Nanobody design against a TetR family transcriptional regulator from Sandaracinus amylolyticus

Target sequence: MVEMLEASRDALVATATRAVDREPLQGAPSYSRDDLAQMVDGFLHVLRERADARSDDAYEFYIDTVIPGLVAQGSSPESIVHGTVAWCARVMVLATRGLPHPDDTVELDWLAAFFAGYVRDIANSAFRAARK

Starting nanobody, numbered sequentially along the chain: QVQLQESGGGLVQPGGSLRLSCAASGFTVSEAHMRWYRQAPGEEREFVAFIMISGGYTNYADSVKGRFTISRDNGKNTLYLQMNSLKPEDTAVYFCVALLRDFRLSWGQGTQVTVSS

Modelled complex:
């Protein structure tokens, strides 16, 4: 499953790049093609770690430390959440179109559950940091 | 190949100071989020200090705030931890950790700091 998503990496990066070129996210930083490729690589890395039942240390490092840092540097929690949801939605569309078996709801359900948790964790971290 | 190597640990008296260094190779320290952790014998790893990839944000554990300073020198590709007003409870192995752009973590080997009279 994750191996299939990893094999779709270049298609995910290319489609994300085109989507950002058409509809830049308001209130979020401008993302270069290299930034989007790194986001895809980071996303695939976390998925691989989760699928292999390995440590979530990189994910927790990002949620617990980096997200509060973005808020402290002036990013609003609302803009962080909006950018996260928009990214997750675009990746879900790309994953659905790029999968060899578009009717495989097990893979899509697993990815959707990951995104729901990711959006929740991002939101909790960002709004908690803003209250301090 | 990504590598981190700590140095500068040692034995120091209470109230003393040490400066830890973490030399990076295989990546540029300005291109990673970096943290210091410490671990005392029989205890879990404890967060000490954090510097964000941009360098504009730092954060500290409450137990070290005001005494420790995290910094980096991009020209030497090195992360630092300046530790002042050291206490016996600061005795631990100190590790530097990098979160790379592709979300891989890299750990150093650790350097021992012992605060004892």
């Amino acid at each position: 499953m994750v191996e299939m998503l990893e094999a779709s990496r270049d298609a995910l990066v290319a489609t994300a790049t085109r989507a950002v070129d058409r509809e830049p996210l308001q209130g979020a930083p401008s993302y270069s093609r290299d930034d989007l490729a790194q986001m895809v690589d980071g996303f695939l890395h976390v998925l691989r770690e989760r699928a292999d039942a390995r440590s979530d240390d990189a994910y927790e490092f990002y949620i617990d430390t980096v997200i509060p840092g973005l808020v402290a540097q002036g990013s609003s929690p609302e803009s962080i959440v909006h950018g996260t949801v928009a990214w997750c939605a675009r990746v879900m569309v790309l994953a659905t179109r790029g999968l060899p078996h578009p009717d495989d709801t097990v893979e899509l359900d697993w990815l959707a559950a990951f995104f729901a948790g990711y959006v929740r964790d991002i939101a909790n971290s960002a709004f908690r940091a803003a209250r301090k | 190949q990504v590598q981190l190597q700590e140095s500068g640990g040692g034995l120091v008296q209470p109230g003393g100071s040490l400066r830890l260094s973490c030399a990076a190779s295989g990546f540029t320290v300005s291109e990673a989020h970096m943290r210091w952790y410490r671990q005392a014998p029989g205890e879990e790893r404890e967060f000490v200090a954090f510097i964000m990839i941009s360098g504009g944000y730092t954060n500290y554990a409450d137990s070290v705030k005001g005494r420790f300073t995290i910094s980096r020198d991009n020209g030497k590709n090195t992360l630092y931890l300046q530790m002042n007003s050291l206490k016996p409870e600061d005795t631990a192995v100190y590790f530097c950790v990098a979160l790379l752009r592709d979300f891989r973590l890299s750990w150093g080997q650790g350097t021992q700091v012992t605060v004892s009279s």

Nothing was measured experimentally; all structures and binding effects are computational predictions.

Trial 1. Phe50Val changed a binder CDR2 residue whose ring rested on the target's helical residues Phe61, Thr65 and Val66. Predicted binding, variant versus parent sequence: advantage to the parent. The variant could not be placed reliably on the target. Valine is short and branched near the backbone, so it probably could not reach across the surface the ring had covered.

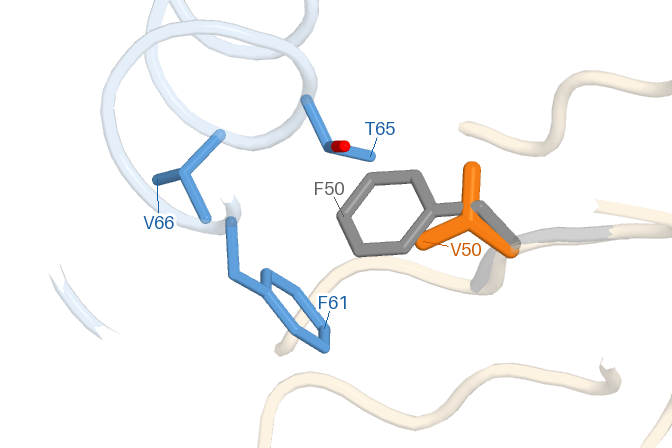
Phe50Val overlaid on the parent's pose near target Phe61, Thr65 and Val66, with the old side chain gray, the new one orange and target residues blue. These views use one predicted model apiece and draw its polar contacts as dashes; the text goes by what most predictions agree on, which may be fewer bonds.

Trial 2. Phe50Met + Asp102Asn replaced the same ring along with a CDR3 aspartate that grazed target Gln38, Asp41, Gly42 and His45. With both edits, binding was expected to decrease sharply relative to the parent sequence. No dependable pose emerged. Flexible methionine may have been a poor substitute for a flat ring, but this trial could not separate the edits.

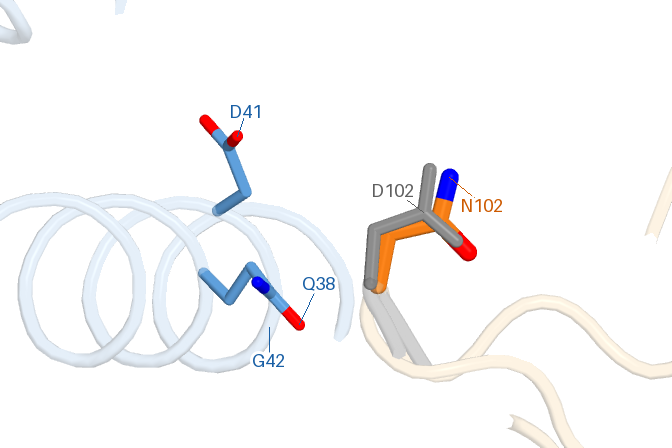
Asp102Asn overlaid on the parent's pose, with target Gln38, Asp41 and Gly42.

Trial 3. His33Met + Arg101Gly altered a CDR1 histidine lying against target Phe61 and Val66, and a CDR3 arginine lying against target Gln38. We expected this variant to bind much more weakly than the parent sequence. Its placement was uncertain. Glycine removes the arginine's reach and charge and can loosen a loop, although losing the histidine ring could also have been responsible.

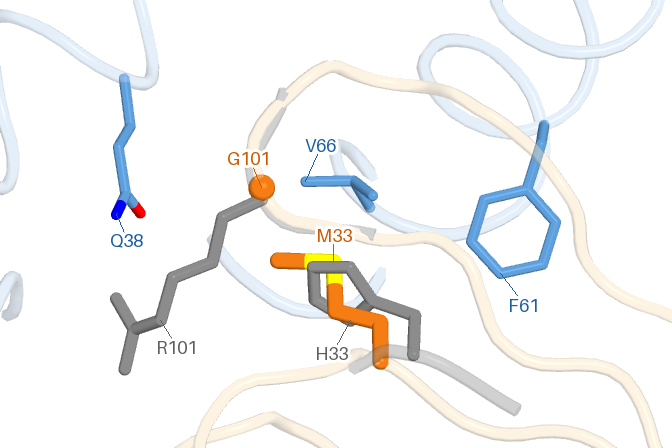
Arg101Gly and His33Met, with target Gln38, Phe61 and Val66.

Trial 4. Ser54Asn + Gly56Arg changed two CDR2 residues near target Gln73: the serine hydrogen-bonded to it, and the glycine only brushed it. In silico, affinity declined steeply relative to the parent sequence. The model gave no trustworthy arrangement. Both replacements were larger, so either might have crowded the loop or displaced the hydrogen bond.

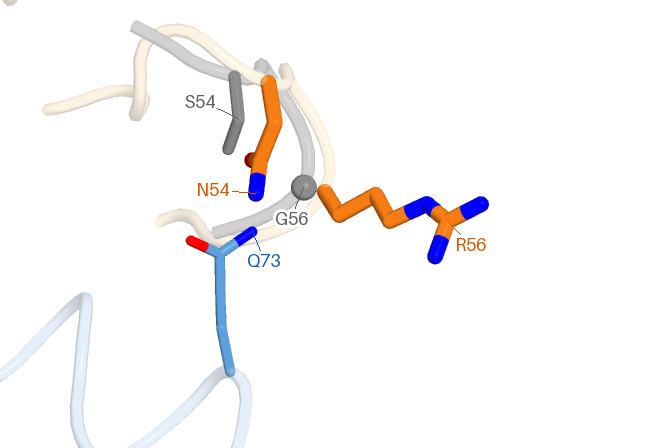
Ser54Asn and Gly56Arg overlaid on the parent's pose, with target Gln73.

Trial 5. Phe50Leu + Gly56Ala replaced the ring over target Phe61, Thr65 and Val66 and added a methyl group at the glycine beside target Gln73. The predicted comparison went heavily in favor of the parent sequence. Again, no pose was reliable. Leucine kept the hydrophobic character but perhaps filled the space poorly among these neighbors; the alanine's share was unresolved.

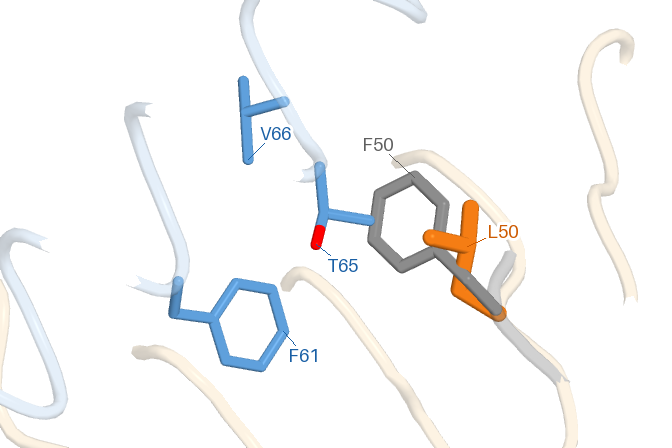
Phe50Leu overlaid on the parent's pose, with target Phe61, Thr65 and Val66.

Trial 6. Gly56Ala was tried alone, at the position that skimmed target Gln73. Binding was expected to stay about level with the parent sequence, which was retained. Alanine touched Gln73 just as lightly, while binder Met52 gained contacts with target Val66 and Gln73 to no evident benefit. Since the methyl group was tolerated, Phe50Leu became the likelier cause of the loss in trial 5.

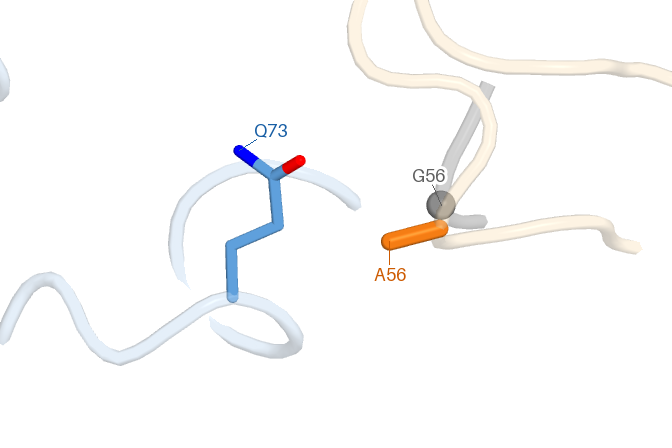
Gly56Ala, with target Gln73.

Trial 7. Phe103Met changed a CDR3 residue seated against the target's helical residues Gly42, Val46, Ala58 and Tyr62. We expected stronger binding than the parent's, and the variant became the parent sequence. Methionine touched the same residues, so the contacts alone did not explain the gain. A slender, flexible hydrophobic chain may have settled between the helices more comfortably than a rigid ring.

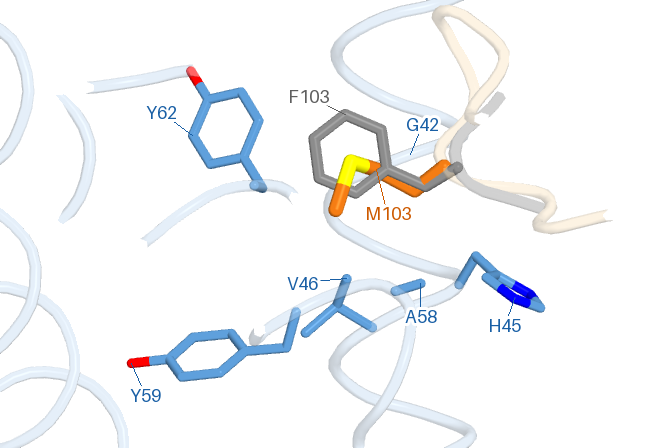
Phe103Met, with target Gly42, His45, Val46, Ala58, Tyr59 and Tyr62.

Trial 8. Leu99Pro + Arg104Ala altered two CDR3 residues. The leucine nestled against target Ala58, Phe61 and Tyr62, and the arginine lay along target His45 and hydrogen-bonded to it. Computed affinity fell far below that of the parent sequence. No convincing complex was obtained. Proline could have distorted the loop and weakened its hydrophobic packing, while alanine could not supply the side-chain hydrogen bond. Either might have sufficed.

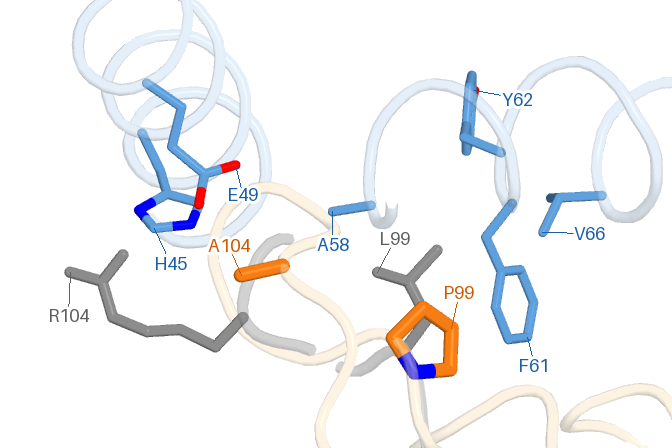
Leu99Pro and Arg104Ala overlaid on the parent's pose, with target His45, Glu49, Ala58, Phe61, Tyr62 and Val66.

Trial 9. Leu105Gln put an amide in place of the CDR3 leucine covering target Asp57, Ala58 and Phe61. Predicted binding showed a large advantage to the parent sequence. The variant's position on the target was unresolved. This single edit suggested that the site needed a nonpolar side chain, since burying an amide against alanine and phenylalanine sheds water without replacing its hydrogen bonds.

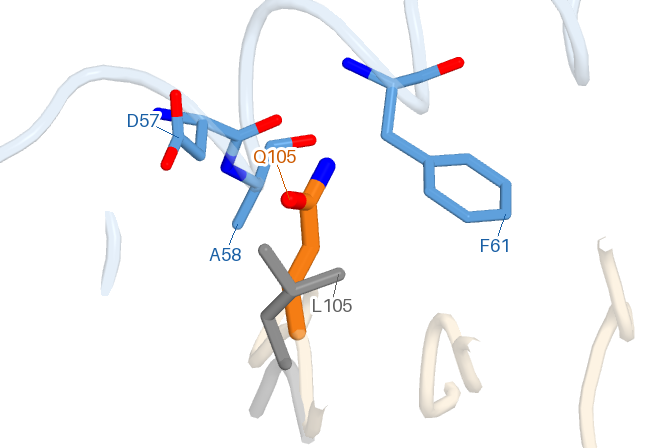
Leu105Gln overlaid on the parent's pose, with target Asp57, Ala58 and Phe61.

Trial 10. Phe50Met + Asp102Gly exchanged the ring on target Phe61, Thr65 and Val66 and removed the aspartate side chain, which now rested against target Asp41. Binding was expected to drop greatly relative to the parent sequence. The pose could not be trusted. The edit shared with trial 2, Phe50Met, was a reasonable suspect, although glycine might also have made CDR3 too mobile.

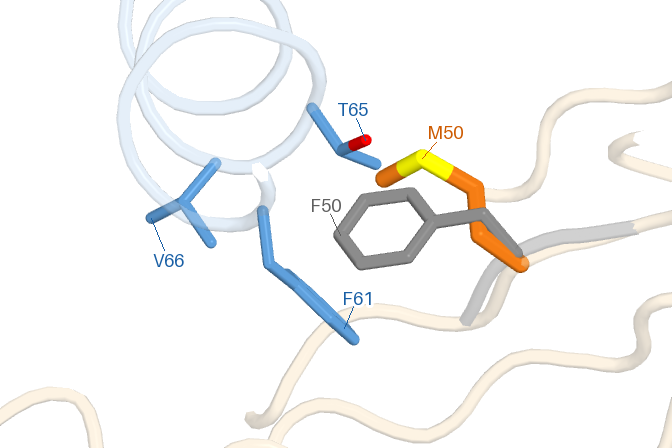
Phe50Met overlaid on the parent's pose, with target Phe61, Thr65 and Val66.

Trial 11. Arg101Lys + Met103Phe changed two CDR3 residues. In this parent, the arginine contacted target Asp35, Gln38 and Met39 and formed a salt bridge with Asp35; the methionine contacted target Gly42, Val46, Ala58 and Tyr62. We expected weaker binding than the parent sequence's. Lysine kept the salt bridge and the Gln38 contact but no longer packed against Asp35 or Met39, and phenylalanine missed Ala58. Given trial 7, restoring the ring could have explained the decline, leaving lysine's own effect unclear.

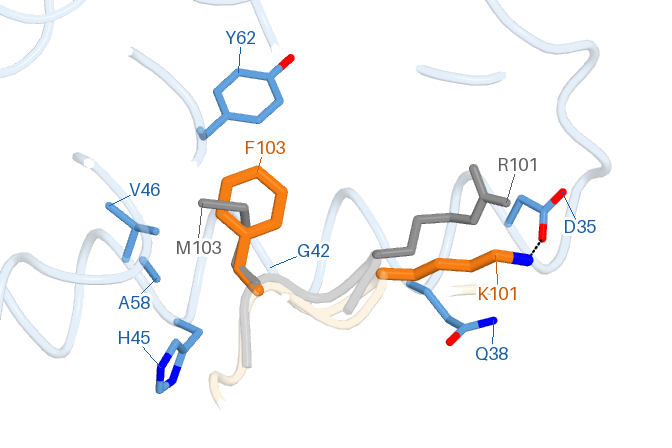
Met103Phe and Arg101Lys, with target Asp35, Gln38, Gly42, His45, Val46, Ala58 and Tyr62.

Trial 12. Asp102Asn + Leu105Ile neutralized the aspartate against target Asp41 and reshaped the leucine on target Asp57, Ala58 and Phe61. In silico, affinity improved over the parent sequence, and both edits were carried forward. Asn102 now leaned on target Gln38, while Ile105 kept Asp57 and Ala58 but lost Phe61. Removing a negative charge beside Asp41 may have relieved repulsion, and isoleucine preserved the nonpolar character that glutamine had lacked. Neither edit was isolated, but the result further implicated Phe50Met in trial 2.

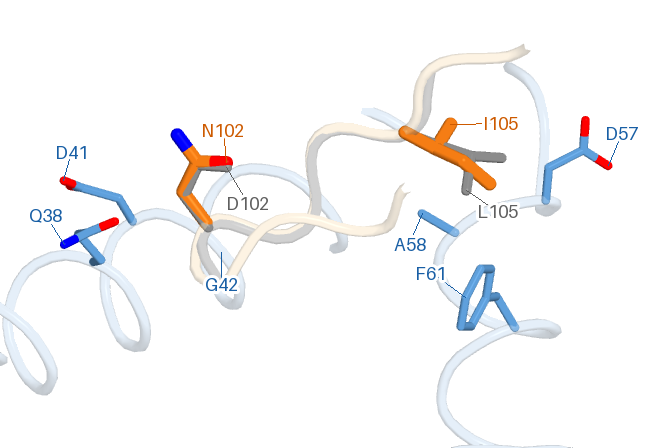
Leu105Ile and Asp102Asn, with target Gln38, Asp41, Gly42, Asp57, Ala58 and Phe61.

Trial 13. Arg35Leu + Gly56Ile replaced a CDR1 arginine that lay on target Phe61 and Thr65 and hydrogen-bonded to Thr65, plus the glycine at the fringe of target Gln73. The prediction favored the parent sequence by a wide margin. No credible binding arrangement appeared. Leucine could not make the hydrogen bond and may have fitted badly beside binder Phe50. Alternatively, isoleucine may have been too bulky for position 56, as suspected for arginine in trial 4.

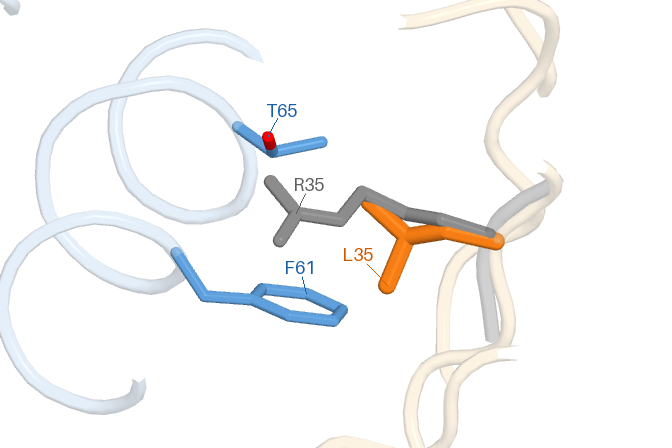
Arg35Leu overlaid on the parent's pose, with target Phe61 and Thr65.

Trial 14. Arg35Ala + Phe50Leu shrank both the arginine bonded to target Thr65 and lying on Phe61, and the ring covering target Phe61, Thr65 and Val66. Binding was expected to increase, and this variant became the parent sequence. Ala35 touched only Phe61, and Leu50 only Thr65. Binder framework residue Tyr37 now met Phe61 and supplied a hydrogen bond to Thr65, and binder Ser54 reached the target's loop residue Pro29. Meanwhile, binder His33 lost Phe61, and binder Tyr57 lost target Gly69 and Ala72. Trimming both side chains may have let the target helix settle toward Tyr37. That would explain why Leu50 was accommodated here but apparently not alongside Arg35, though Arg35Ala was never tried alone.

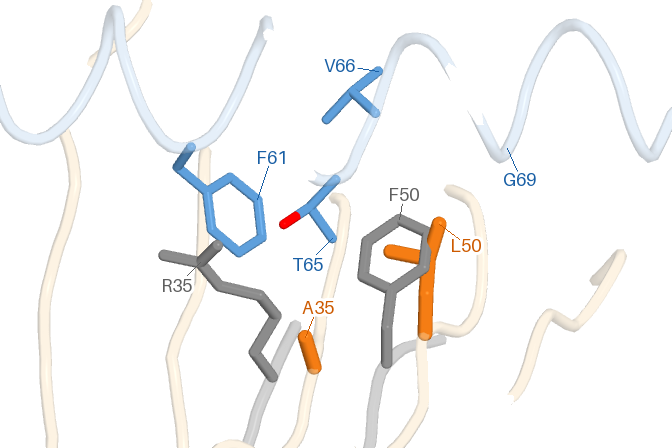
Phe50Leu and Arg35Ala, with target Phe61, Thr65, Val66 and Gly69.

Trial 15. Met103Phe was tried alone, where methionine sat against target Gly42, Val46, Ala58 and Tyr62. We expected weaker binding than that of the parent sequence, which was kept. The ring retained those contacts and added target His45, but binder Arg104 stopped packing on His45, binder Met52 left target Gln73, and binder Ser54 left target Pro29. The bulkier ring may have nudged the binder out of position. The preference for methionine agreed with trial 7.

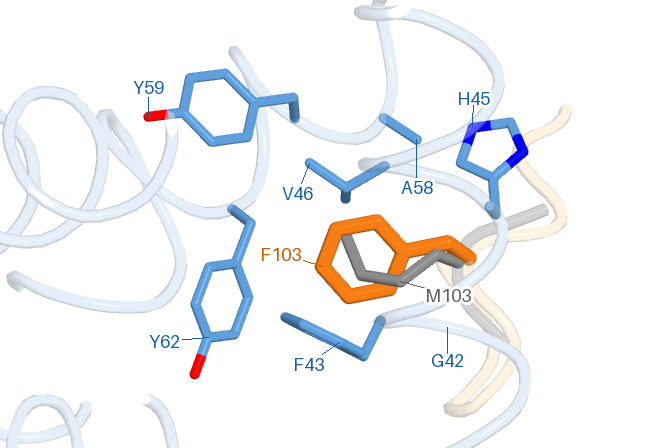
Met103Phe, with target Gly42, Phe43, His45, Val46, Ala58, Tyr59 and Tyr62.

The best design came from trial 14 and carried Arg35Ala + Phe50Leu + Asp102Asn + Phe103Met + Leu105Ile. It was predicted to bind far better than the starting nanobody, with a confidently modelled interface.

Final sequence: QVQLQESGGGLVQPGGSLRLSCAASGFTVSEAHMAWYRQAPGEEREFVALIMISGGYTNYADSVKGRFTISRDNGKNTLYLQMNSLKPEDTAVYFCVALLRNMRISWGQGTQVTVSS

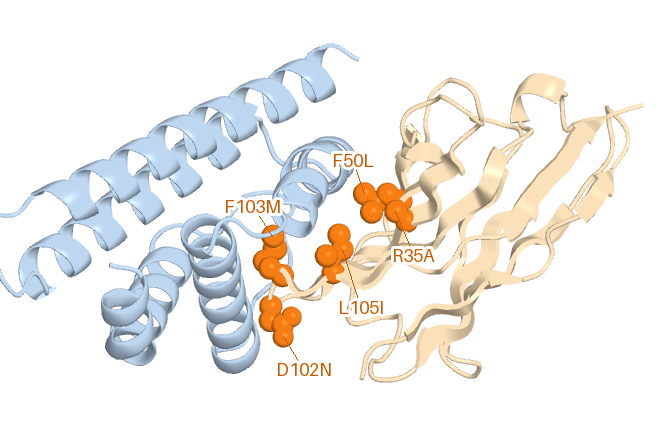
The whole final complex, with the target pale blue, the binder pale orange and side chains that differ from the start as orange spheres.

Overall, the predictions favored nonpolar coverage of the target's helical surface around Ala58, Phe61 and Tyr62. Binder Val97, Leu99, Met103 and Ile105 provided it, with Ile105 touching Phe61 again in the final model. The clearest preferences were for methionine over phenylalanine at 103 and for a hydrophobic side chain at 105. Against target Phe61 and Thr65, the binder's Ala35 and Leu50 were favored as a pair, with Tyr37 providing the hydrogen bond.

Polar contacts bordered this core: binder Arg101 formed a salt bridge with target Asp35, Arg104 lay on target His45, and Trp107 hydrogen-bonded to target Asp57. Neutral Asn102 suited the acidic surroundings, at least together with Ile105. CDR2 residues Met52, Tyr57 and Asn59 covered the target stretch from Gly69 to Gln73.

The predictions argued against glutamine at binder position 105 and against replacing Phe50 with valine, methionine or leucine while Arg35 remained. More tentatively, because these came only in paired edits, they disfavored bulky residues at 56, proline at 99, and stripping the side chains from 101 or 104.